The target is a bacterial N-acetyltransferase.

Target sequence: MQFNIRKFLREDKFEILSMMKVFYSSEAVFTNGSEEIFKRDFEACIENNPYVEGYTFEKDTKILGYAMLAKSFSTEFGKTCIWLEDLYLKPEFRGKGIIPKVIKHVEDNYKDCILRLEVEDENTHAVHVYEKSGFSRLPYVEMKKEL

Starting binder sequence: MSEEENKKANKEEKEMLFEQIDEVFEMVEPNEEKRAEKSKELRDYMQEFFDEIDELYENGASEEEVEELKAEKYKKGNKKFVEIDNQ

The two are predicted to dock like this:
Amino acid sequence: MQFNIRKFLREDKFEILSMMKVFYSSEAVFTNGSEEIFKRDFEACIENNPYVEGYTFEKDTKILGYAMLAKSFSTEFGKTCIWLEDLYLKPEFRGKGIIPKVIKHVEDNYKDCILRLEVEDENTHAVHVYEKSGFSRLPYVEMKKEL
Amino acid sequence: MSEEENKKANKEEKEMLFEQIDEVFEMVEPNEEKRAEKSKELRDYMQEFFDEIDELYENGASEEEVEELKAEKYKKGNKKFVEIDNQ
């Protein structure tokens, strides 16, 4: 299936916020997020915050899904690290080979980087898909502290 | 699908969109009266487009023609949302 990948536009706001609500309510995400976080994330992408980029998947003016990428520097690998934070398709566009093409697009636009993501061990299908796409497991436990 | 089935699907799609409109304005507009007014304004704007889709089905339009109109209407709806949200 052919489609375009482009950065968020302000006119995407309605659909992006709608999709974020669905994504963060799904089994793919550990926390449900909040409406204030969704608004803040969208605005950060629009304002070109250097740590985050938002991408809309579009075909013939129809929005199919979105991705959000976070950027950091990995001192362990000595390279820019691109995190696949959100990767969401509307239900009717799933199973059409779109996700592999999105990952390929990221690979083509971010040379000499480390690509990382989070997935729960119990989600064996997603783990298998990512391993087949060339991702390798890391042995670390992730920990969070709110400051 | 029959004309009757197409119109039923169109009505269901409209109801889903109207629910989404209400949900998104709950996210972005904290004032209850403004929220209700903004949500209604966008629902009324989109109602006209769903009525046009019903007319296409009544006139025997192809699925391709209907999908082209829907794509145009959703794009205009997204722009209209931004205009209303900024009020």
């Amino acid at each position: 299936m052919q489609f375009n990948i482009r950065k968020f536009l302000r006119e995407d706001k309605f659909e992006i916020l709608s999709m974020m609500k669905v994504f963060y309510s799904s089994e793919a995400v550990f926390t449900n997020g909040s409406e204030e976080i969704f608004k803040r994330d969208f605005e950060a992408c629009i304002e070109n915050n250097p740590y985050v980029e938002g991408y809309t998947f579009e075909k013939d003016t129809k929005i199919l899904g979105y991705a959000m990428l976070a950027k950091s520097f990995s001192t362990e690998f000595g390279k820019t690290c691109i995190w696949l934070e959100d990767l969401y398709l509307k239900p009717e566009f799933r199973g059409k080979g779109i996700i592999p093409k999105v990952i390929k697009h990221v690979e083509d636009n971010y040379k000499d980087c480390i690509l990382r993501l989070e997935v729960e061990d119990e989600n064996t299908h997603a783990v298998h898909v990512y391993e087949k796409s060339g991702f390798s497991r890391l042995p670390y436990v992730e920990m969070k502290k709110e400051l | 699908m029959s004309e009757e089935e197409n119109k039923k699907a169109n009505k269901e799609e409209k109801e889903m969109l109207f629910e989404q409109i209400d949900e998104v304005f709950e996210m972005v507009e904290p004032n209850e009266e403004k929220r209700a007014e903004k949500s209604k304004e966008l629902r009324d704007y989109m109602q006209e487009f769903f009525d046009e889709i019903d007319e296409l089905y009544e006139n025997g339009a192809s699925e391709e023609e209907v999908e082209e109109l829907k794509a145009e209407k959703y794009k205009k709806g997204n722009k209209k949302f931004v205009e209303i949200d900024n009020q």

Every structure and outcome described here is a computational prediction, not a measurement.

## Mutant 1: position 20

The binder receives arginine in place of Gln20, a first-helix residue that grazes target Phe14 and Ser18. The swap is predicted to be harmless but brings no gain, and it is not kept. Arginine makes the same faint contacts, with no steady partner for its charge.

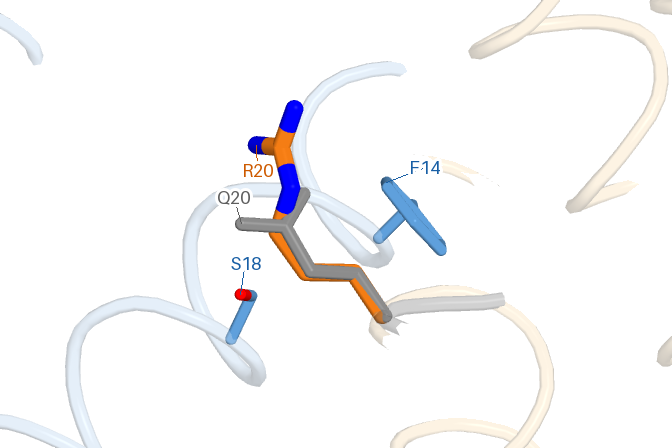
Arginine in place of Gln20 near target Phe14 and Ser18, with the old side chain gray, the new one orange and target residues blue. Each close-up shows one of several predicted models, with close polar atoms joined by dashes; the text follows the consensus of the predictions, so the two can differ.

## Mutant 2: position 78

The third helix takes arginine in place of Asn78, which rests against target Glu15 and hydrogen-bonds to it. Predicted affinity rises, and this becomes the parent sequence. Arg78 forms a salt bridge with Glu15, lies against target Ile63 and hydrogen-bonds to the backbone of target Thr61. Its length and positive charge probably let it bridge the target's helix and the neighboring loop.

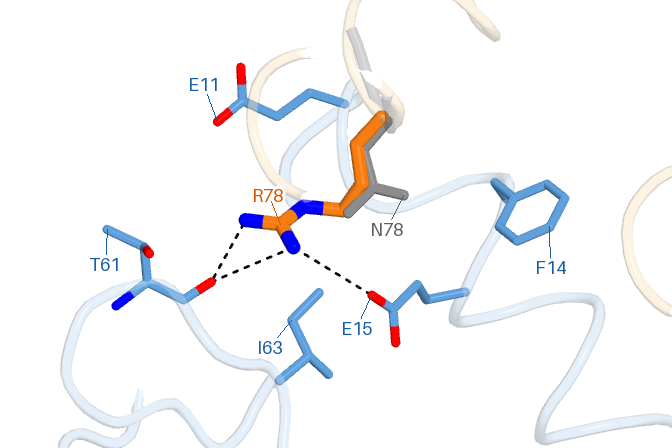
Arginine in place of Asn78, with target Glu15, Thr61 and Ile63.

## Mutant 3: positions 20 and 74

This mutant combines arginine in place of Gln20, which skims target Phe14 and Ser18, with arginine in place of Tyr74, which has no lasting target contact. It ranks better, and both swaps enter the parent sequence.

Arg74 hydrogen-bonds to target Thr61 and the Asp60 backbone and leans on target Lys62, while binder Ala71 settles against Thr61. Arg20 remains peripheral and made no difference alone, so the gain likely comes from Arg74 securing this loop.

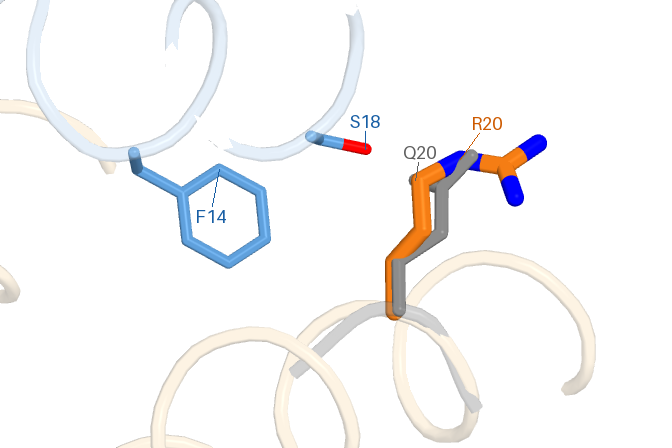
Arginine in place of Gln20, with target Phe14 and Ser18.

## Mutant 4: positions 17 and 23

The binder's first helix takes proline in place of Leu17, which sits against target Phe14, and aspartate in place of Glu23, which brushes target Lys21. Predicted affinity falls sharply, and the pair is discarded. No reliable binding arrangement emerges. Proline tends to disrupt helices and could disturb the surface facing Phe14, though the two swaps cannot be judged separately.

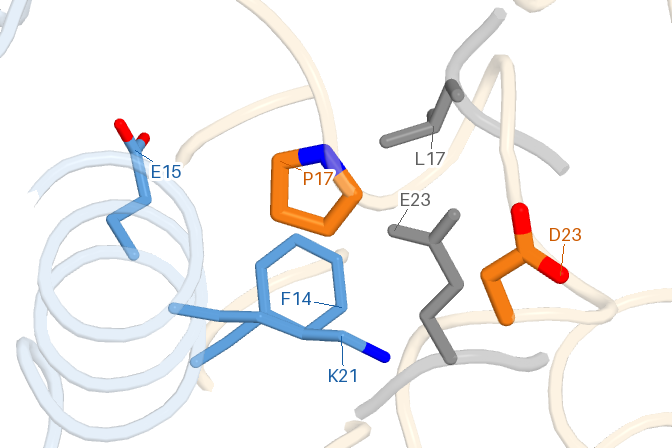
Proline in place of Leu17 and aspartate in place of Glu23, overlaid on the parent's pose beside target Phe14, Glu15 and Lys21.

## Mutant 5: position 71

Here the binder has leucine in place of Ala71, a small residue lying against target Thr61. The mutant ranks far worse and is dropped. Leucine still touches Thr61, so the contacts do not explain the loss, although its bulk may fit poorly so near the loop.

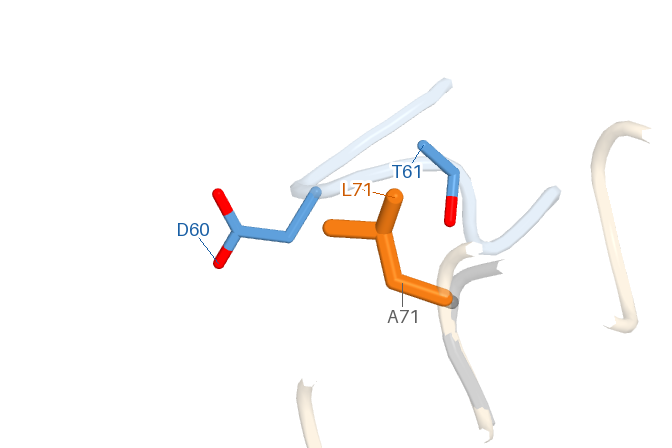
Leucine in place of Ala71, with target Asp60 and Thr61.

## Mutant 6: position 78

Asparagine returns in place of Arg78, which in the current parent touches target Glu11, Glu15 and Ile63, forms a salt bridge with Glu15 and bonds to the Thr61 backbone. The reversal is predicted to be very harmful, so arginine stays.

Asn78 reaches only Glu15. Binder Lys75 also leaves Thr61, and binder Glu26 approaches the similarly charged target Glu35. The shorter side chain apparently cannot hold helix and loop together.

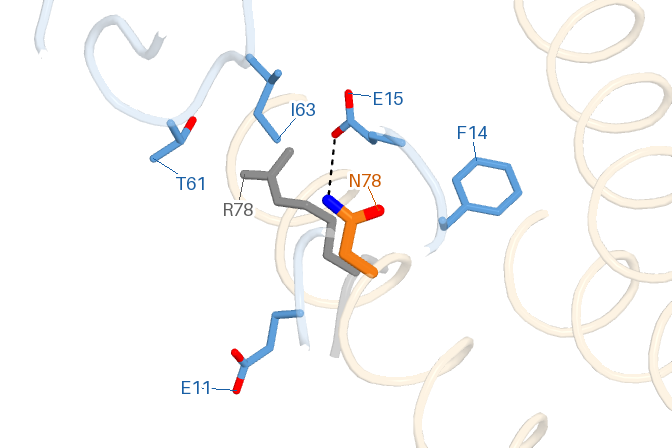
Asparagine in place of Arg78, with target Glu11, Glu15, Thr61 and Ile63.

## Mutant 7: positions 26 and 81

The swaps are aspartate in place of Glu26, which just reaches target Glu35, and isoleucine in place of Phe81, which lies against target Lys13 and Phe14. Together they rank much worse and are rejected. The model cannot place the binder with confidence. Losing an aromatic ring beside Phe14 is a plausible cause, but neither swap is tested alone.

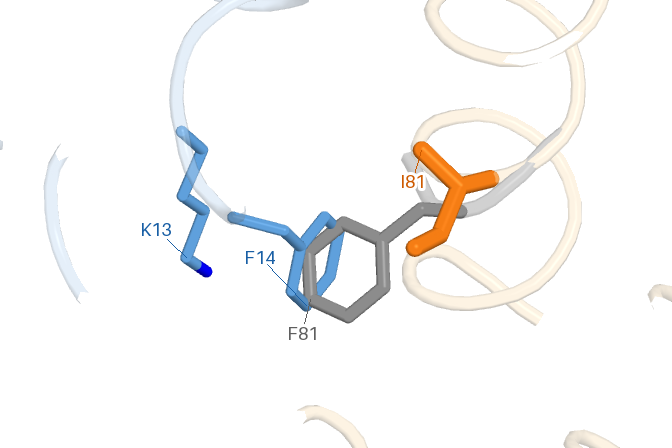
Isoleucine in place of Phe81, with target Lys13 and Phe14.

## Mutant 8: positions 24 and 27

This mutant has glycine in place of Val24, which contacts target Phe14 and Ser18, and alanine in place of Met27, which contacts target Leu17, Lys21 and Glu35. Predicted affinity falls steeply, and the parent sequence is retained.

The binder shifts, leaving Gly24 grazing target Val29 and Ala27 grazing target Lys21 and Val22. Binder Leu17 loses Phe14, and binder Ala71 and Lys75 lose Thr61. The pair probably removes nonpolar bulk that seats the first helix, and glycine may also loosen that helix.

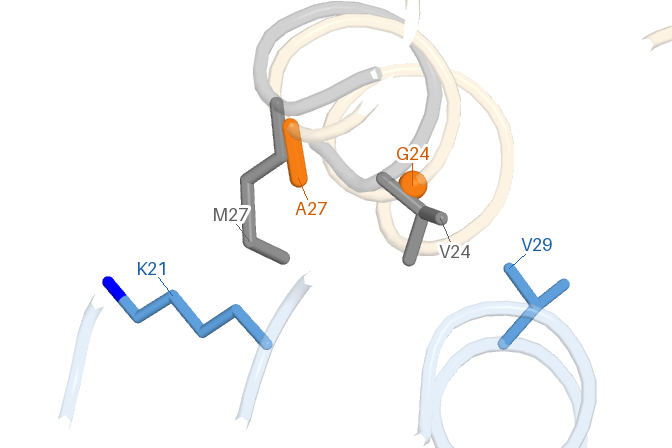
Glycine in place of Val24 and alanine in place of Met27 near target Lys21 and Val29, with the old binder overlaid on the new pose.

## Mutant 9: position 85

Near its C-terminus, the binder takes glutamate in place of Asp85, which forms a salt bridge with target Lys13. The ranking is essentially unchanged, and the parent keeps aspartate. Glu85 preserves the bridge and also rests against the lysine, suggesting that either acid can serve here.

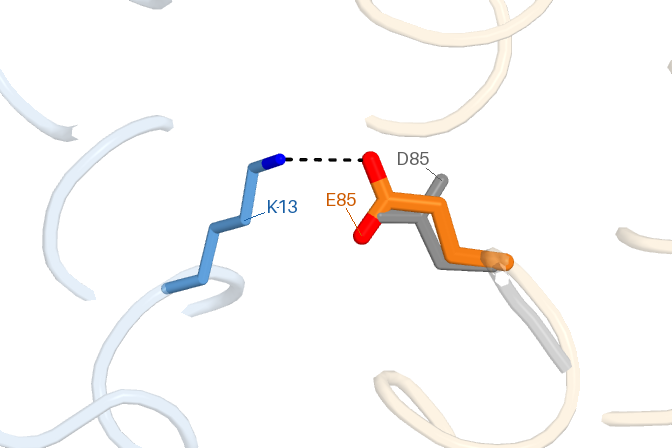
Glutamate in place of Asp85, with target Lys13.

## Mutant 10: position 74

The swap is isoleucine in place of Arg74, which hydrogen-bonds to target Thr61 and the Asp60 backbone and touches Lys62. It is predicted to be harmful and is set aside. Ile74 only brushes Thr61, and its lack of hydrogen-bonding groups likely accounts for the loss.

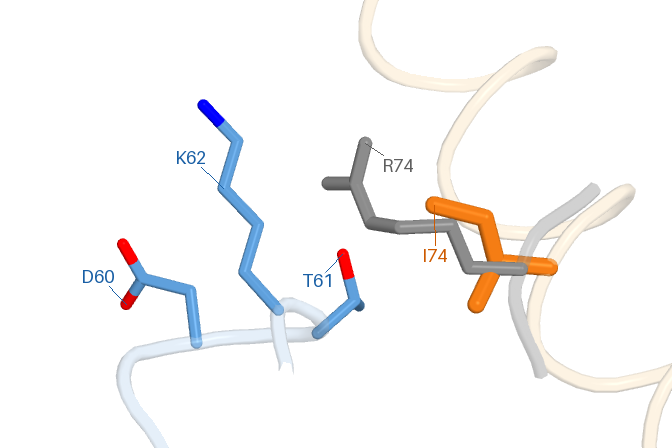
Isoleucine in place of Arg74, with target Asp60, Thr61 and Lys62.

## Mutant 11: position 78

The binder carries glutamate in place of Arg78, the residue spanning target Glu11, Glu15, Thr61 and Ile63. This mutant ranks far below the parent and is not kept. No dependable pose is found, probably because the new negative charge is repelled by the target's glutamates.

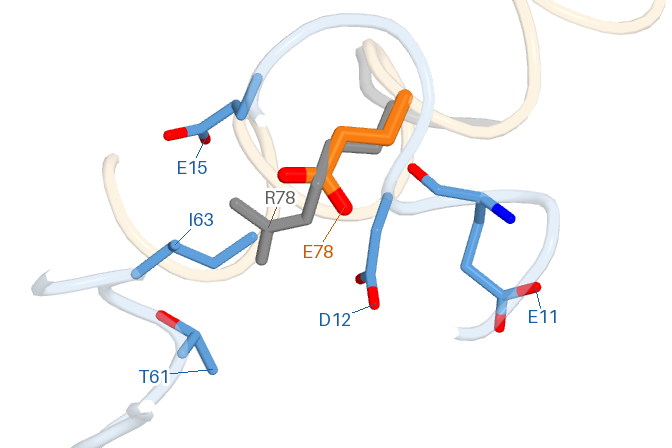
Glutamate in place of Arg78, overlaid on the parent's pose beside target Glu11, Asp12, Glu15, Thr61 and Ile63.

## Mutant 12: position 74

This mutant puts leucine in place of Arg74, the binder's link to target Asp60, Thr61 and Lys62. Predicted affinity falls a long way, and Arg74 remains.

Leu74 makes no persistent target contact, binder Ala71 leaves Thr61, and binder Arg78 loses its salt bridge to target Glu15. As with isoleucine, a nonpolar side chain seems unable to hold the loop, and here neighboring contacts go too.

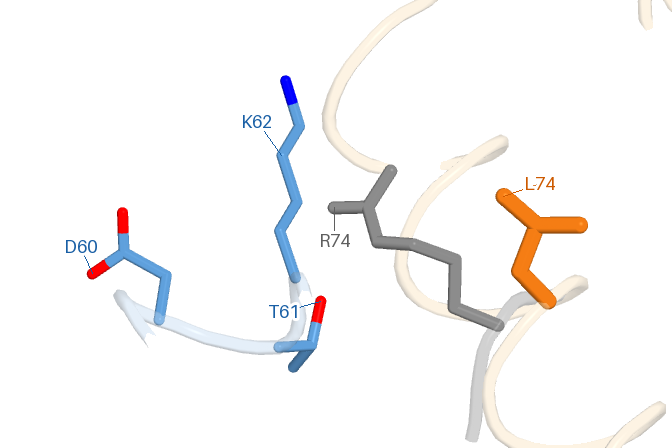
Leucine in place of Arg74, with target Asp60, Thr61 and Lys62.

## Mutant 13: position 78

The third helix takes glutamine in place of Arg78, which pairs with target Glu15 and also contacts Glu11, Ile63 and the Thr61 backbone. The swap is predicted to be strongly harmful and is discarded.

Gln78 only skims Glu11, Glu15 and Ile63, and binder Ala71 loses Thr61. Binder Arg20 gains a salt bridge to Glu15 and a hydrogen bond to target Ser18, but these apparently cannot replace Arg78's reach to the loop.

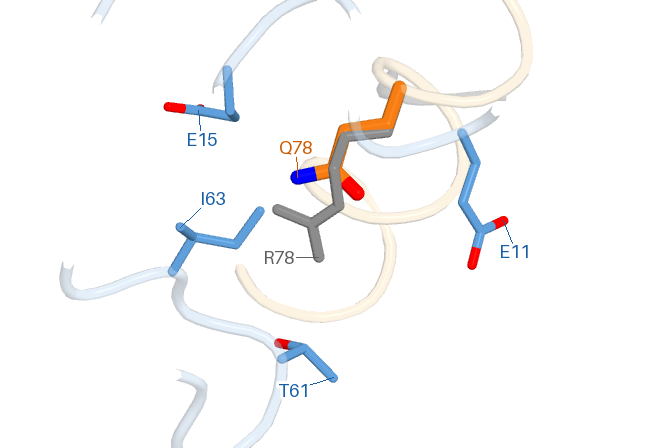
Glutamine in place of Arg78, with target Glu11, Glu15, Thr61 and Ile63.

## Mutant 14: position 16

The first helix receives glutamate in place of Met16, which makes no steady contact with the target. The swap is predicted to be helpful and joins the parent sequence.

Glu16 also stays clear of the target. Binder Arg20, however, now forms a salt bridge with target Glu15 and a hydrogen bond with Ser18, while binder Arg78 gives up its own bridge to Glu15. The effect appears indirect: Glu16, one helical turn from Arg20, might help orient it, but the contacts do not establish a cause.

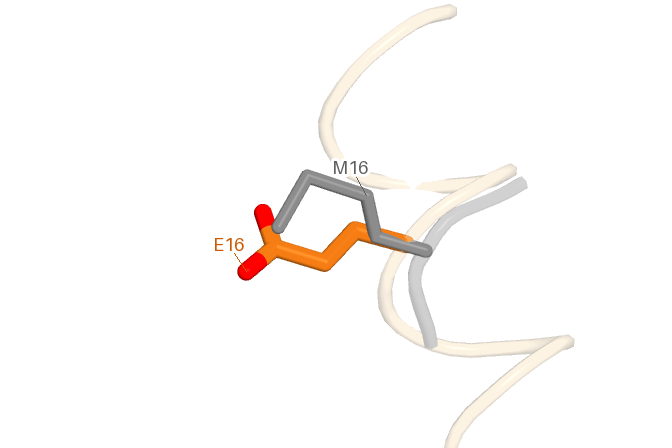
Glutamate in place of Met16, with no target residue close enough to be drawn.

## Mutant 15: position 79

The binder has phenylalanine in place of Lys79, which lies against target Glu11. It ranks far worse, so lysine is retained. The prediction gives no trustworthy pose. A rigid, nonpolar ring probably suits this acidic neighbor less well than a flexible, positive side chain.

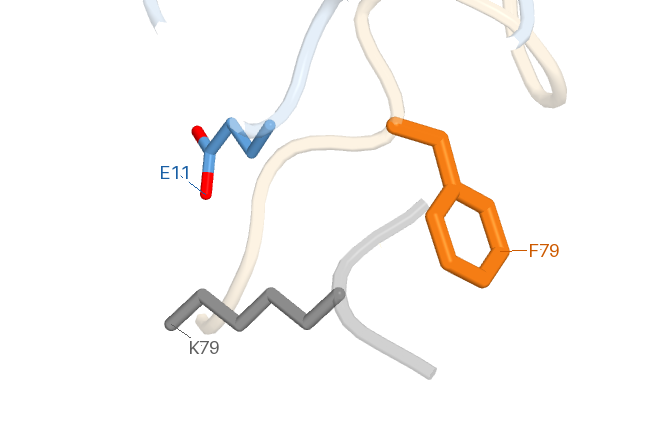
Phenylalanine in place of Lys79, overlaid on the parent's pose beside target Glu11.

## Mutant 16: position 20

This swap is histidine in place of Arg20, which now touches target Phe14, bonds to Glu15 and Ser18, and sits near the similarly charged target Lys90. Predicted affinity falls substantially, and the mutant is dropped.

His20 keeps only the Phe14 contact. Binder Arg78 regains its Glu15 salt bridge and rests against target Glu11 instead of Glu15. Shorter and mostly neutral, histidine likely cannot supply the polar bonds that arginine makes in this parent.

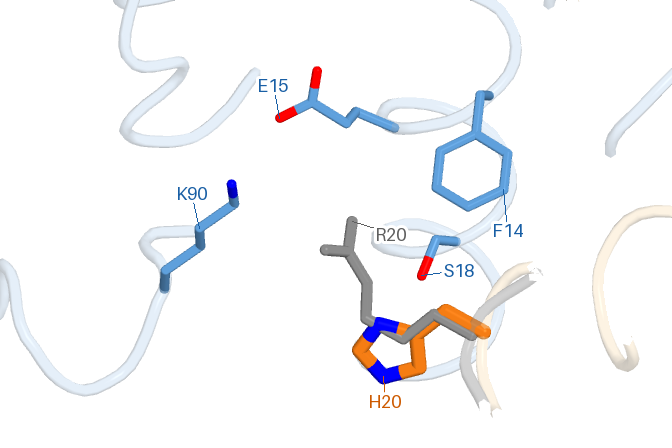
Histidine in place of Arg20, with target Phe14, Glu15, Ser18 and Lys90.

## Mutant 17: position 78

The current parent receives glutamate in place of Arg78, which rests on target Glu15 and Ile63 and bonds to the Thr61 backbone. The swap is predicted to be very harmful and is not adopted. Again the binder cannot be placed reliably, consistent with repulsion from the target's acidic patch.

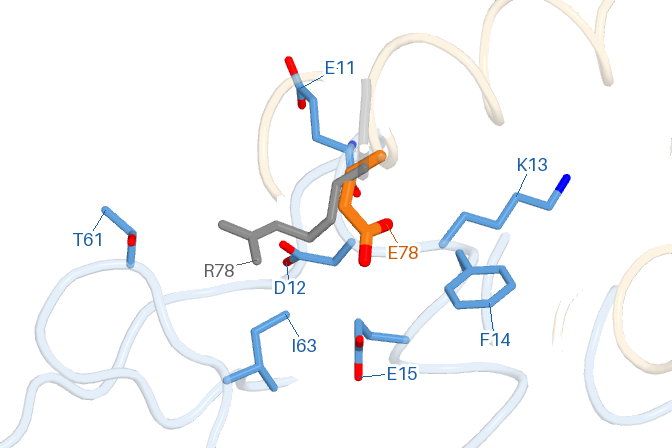
Glutamate in place of Arg78, with target Glu11, Asp12, Glu15, Thr61 and Ile63.

## Mutant 18: position 78

The same parent takes glutamine in place of Arg78, the residue linking target Glu15 to Thr61 and Ile63. This ranks much worse, and arginine is kept.

Gln78 makes only glancing contact with target Glu11, Asp12, Glu15, Thr61 and Ile63. Since the parent's Arg78 has no salt bridge to lose, its value probably lies also in its packing and its bond to the loop backbone.

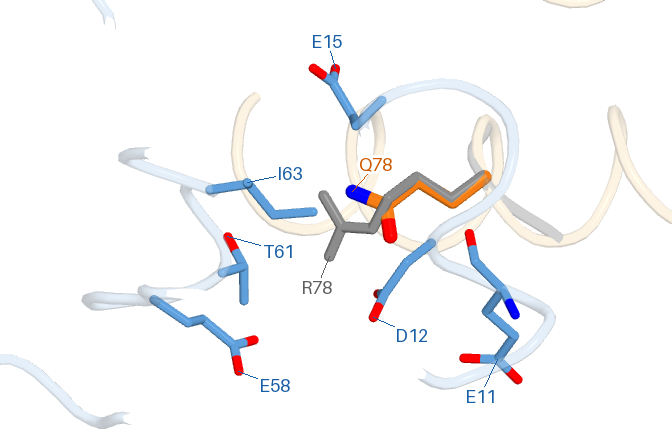
Glutamine in place of Arg78, with target Glu11, Asp12, Glu15, Thr61 and Ile63.

## What the predictions favor

The best design is mutant 14, which ranks far better than the starting binder and has a confidently predicted interface. It carries glutamate in place of Met16 and arginine in place of Gln20, Tyr74 and Asn78.

Final binder sequence: MSEEENKKANKEEKEELFERIDEVFEMVEPNEEKRAEKSKELRDYMQEFFDEIDELYENGASEEEVEELKAEKRKKGRKKFVEIDNQ

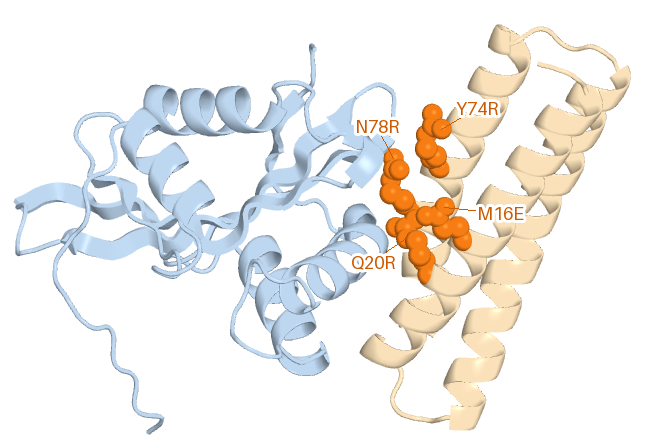
The final complex, with the target pale blue, the binder pale orange and side chains that differ from the start as orange spheres.

The predictions favor long, positive hydrogen-bond donors facing target Glu15 and the Asp60–Thr61 loop. Binder Arg78 spans the two, Arg74 holds the loop, and Arg20 engages Glu15 and Ser18 in the design carrying Glu16. Nearby, small Ala71 and flexible Lys75 rest on target Thr61, Lys79 meets target Glu11, and either acid at binder position 85 pairs with target Lys13.

The models also keep a nonpolar surface around target Phe14, formed by binder Leu17, Ile21, Val24 and Phe81. Binder Met27 and Val28 extend it toward target Leu17, Lys21 and Lys39, and binder Val82 lies on target Arg10. Support for these positions comes only from modelled contacts and, for some, paired swaps.

The predictions disfavor acidic or shorter neutral residues at binder position 78, aliphatic residues at 74, leucine at 71, phenylalanine at 79 and histidine at 20. More tentatively, they argue against proline in the first helix and against shrinking the nonpolar side chains that face the target.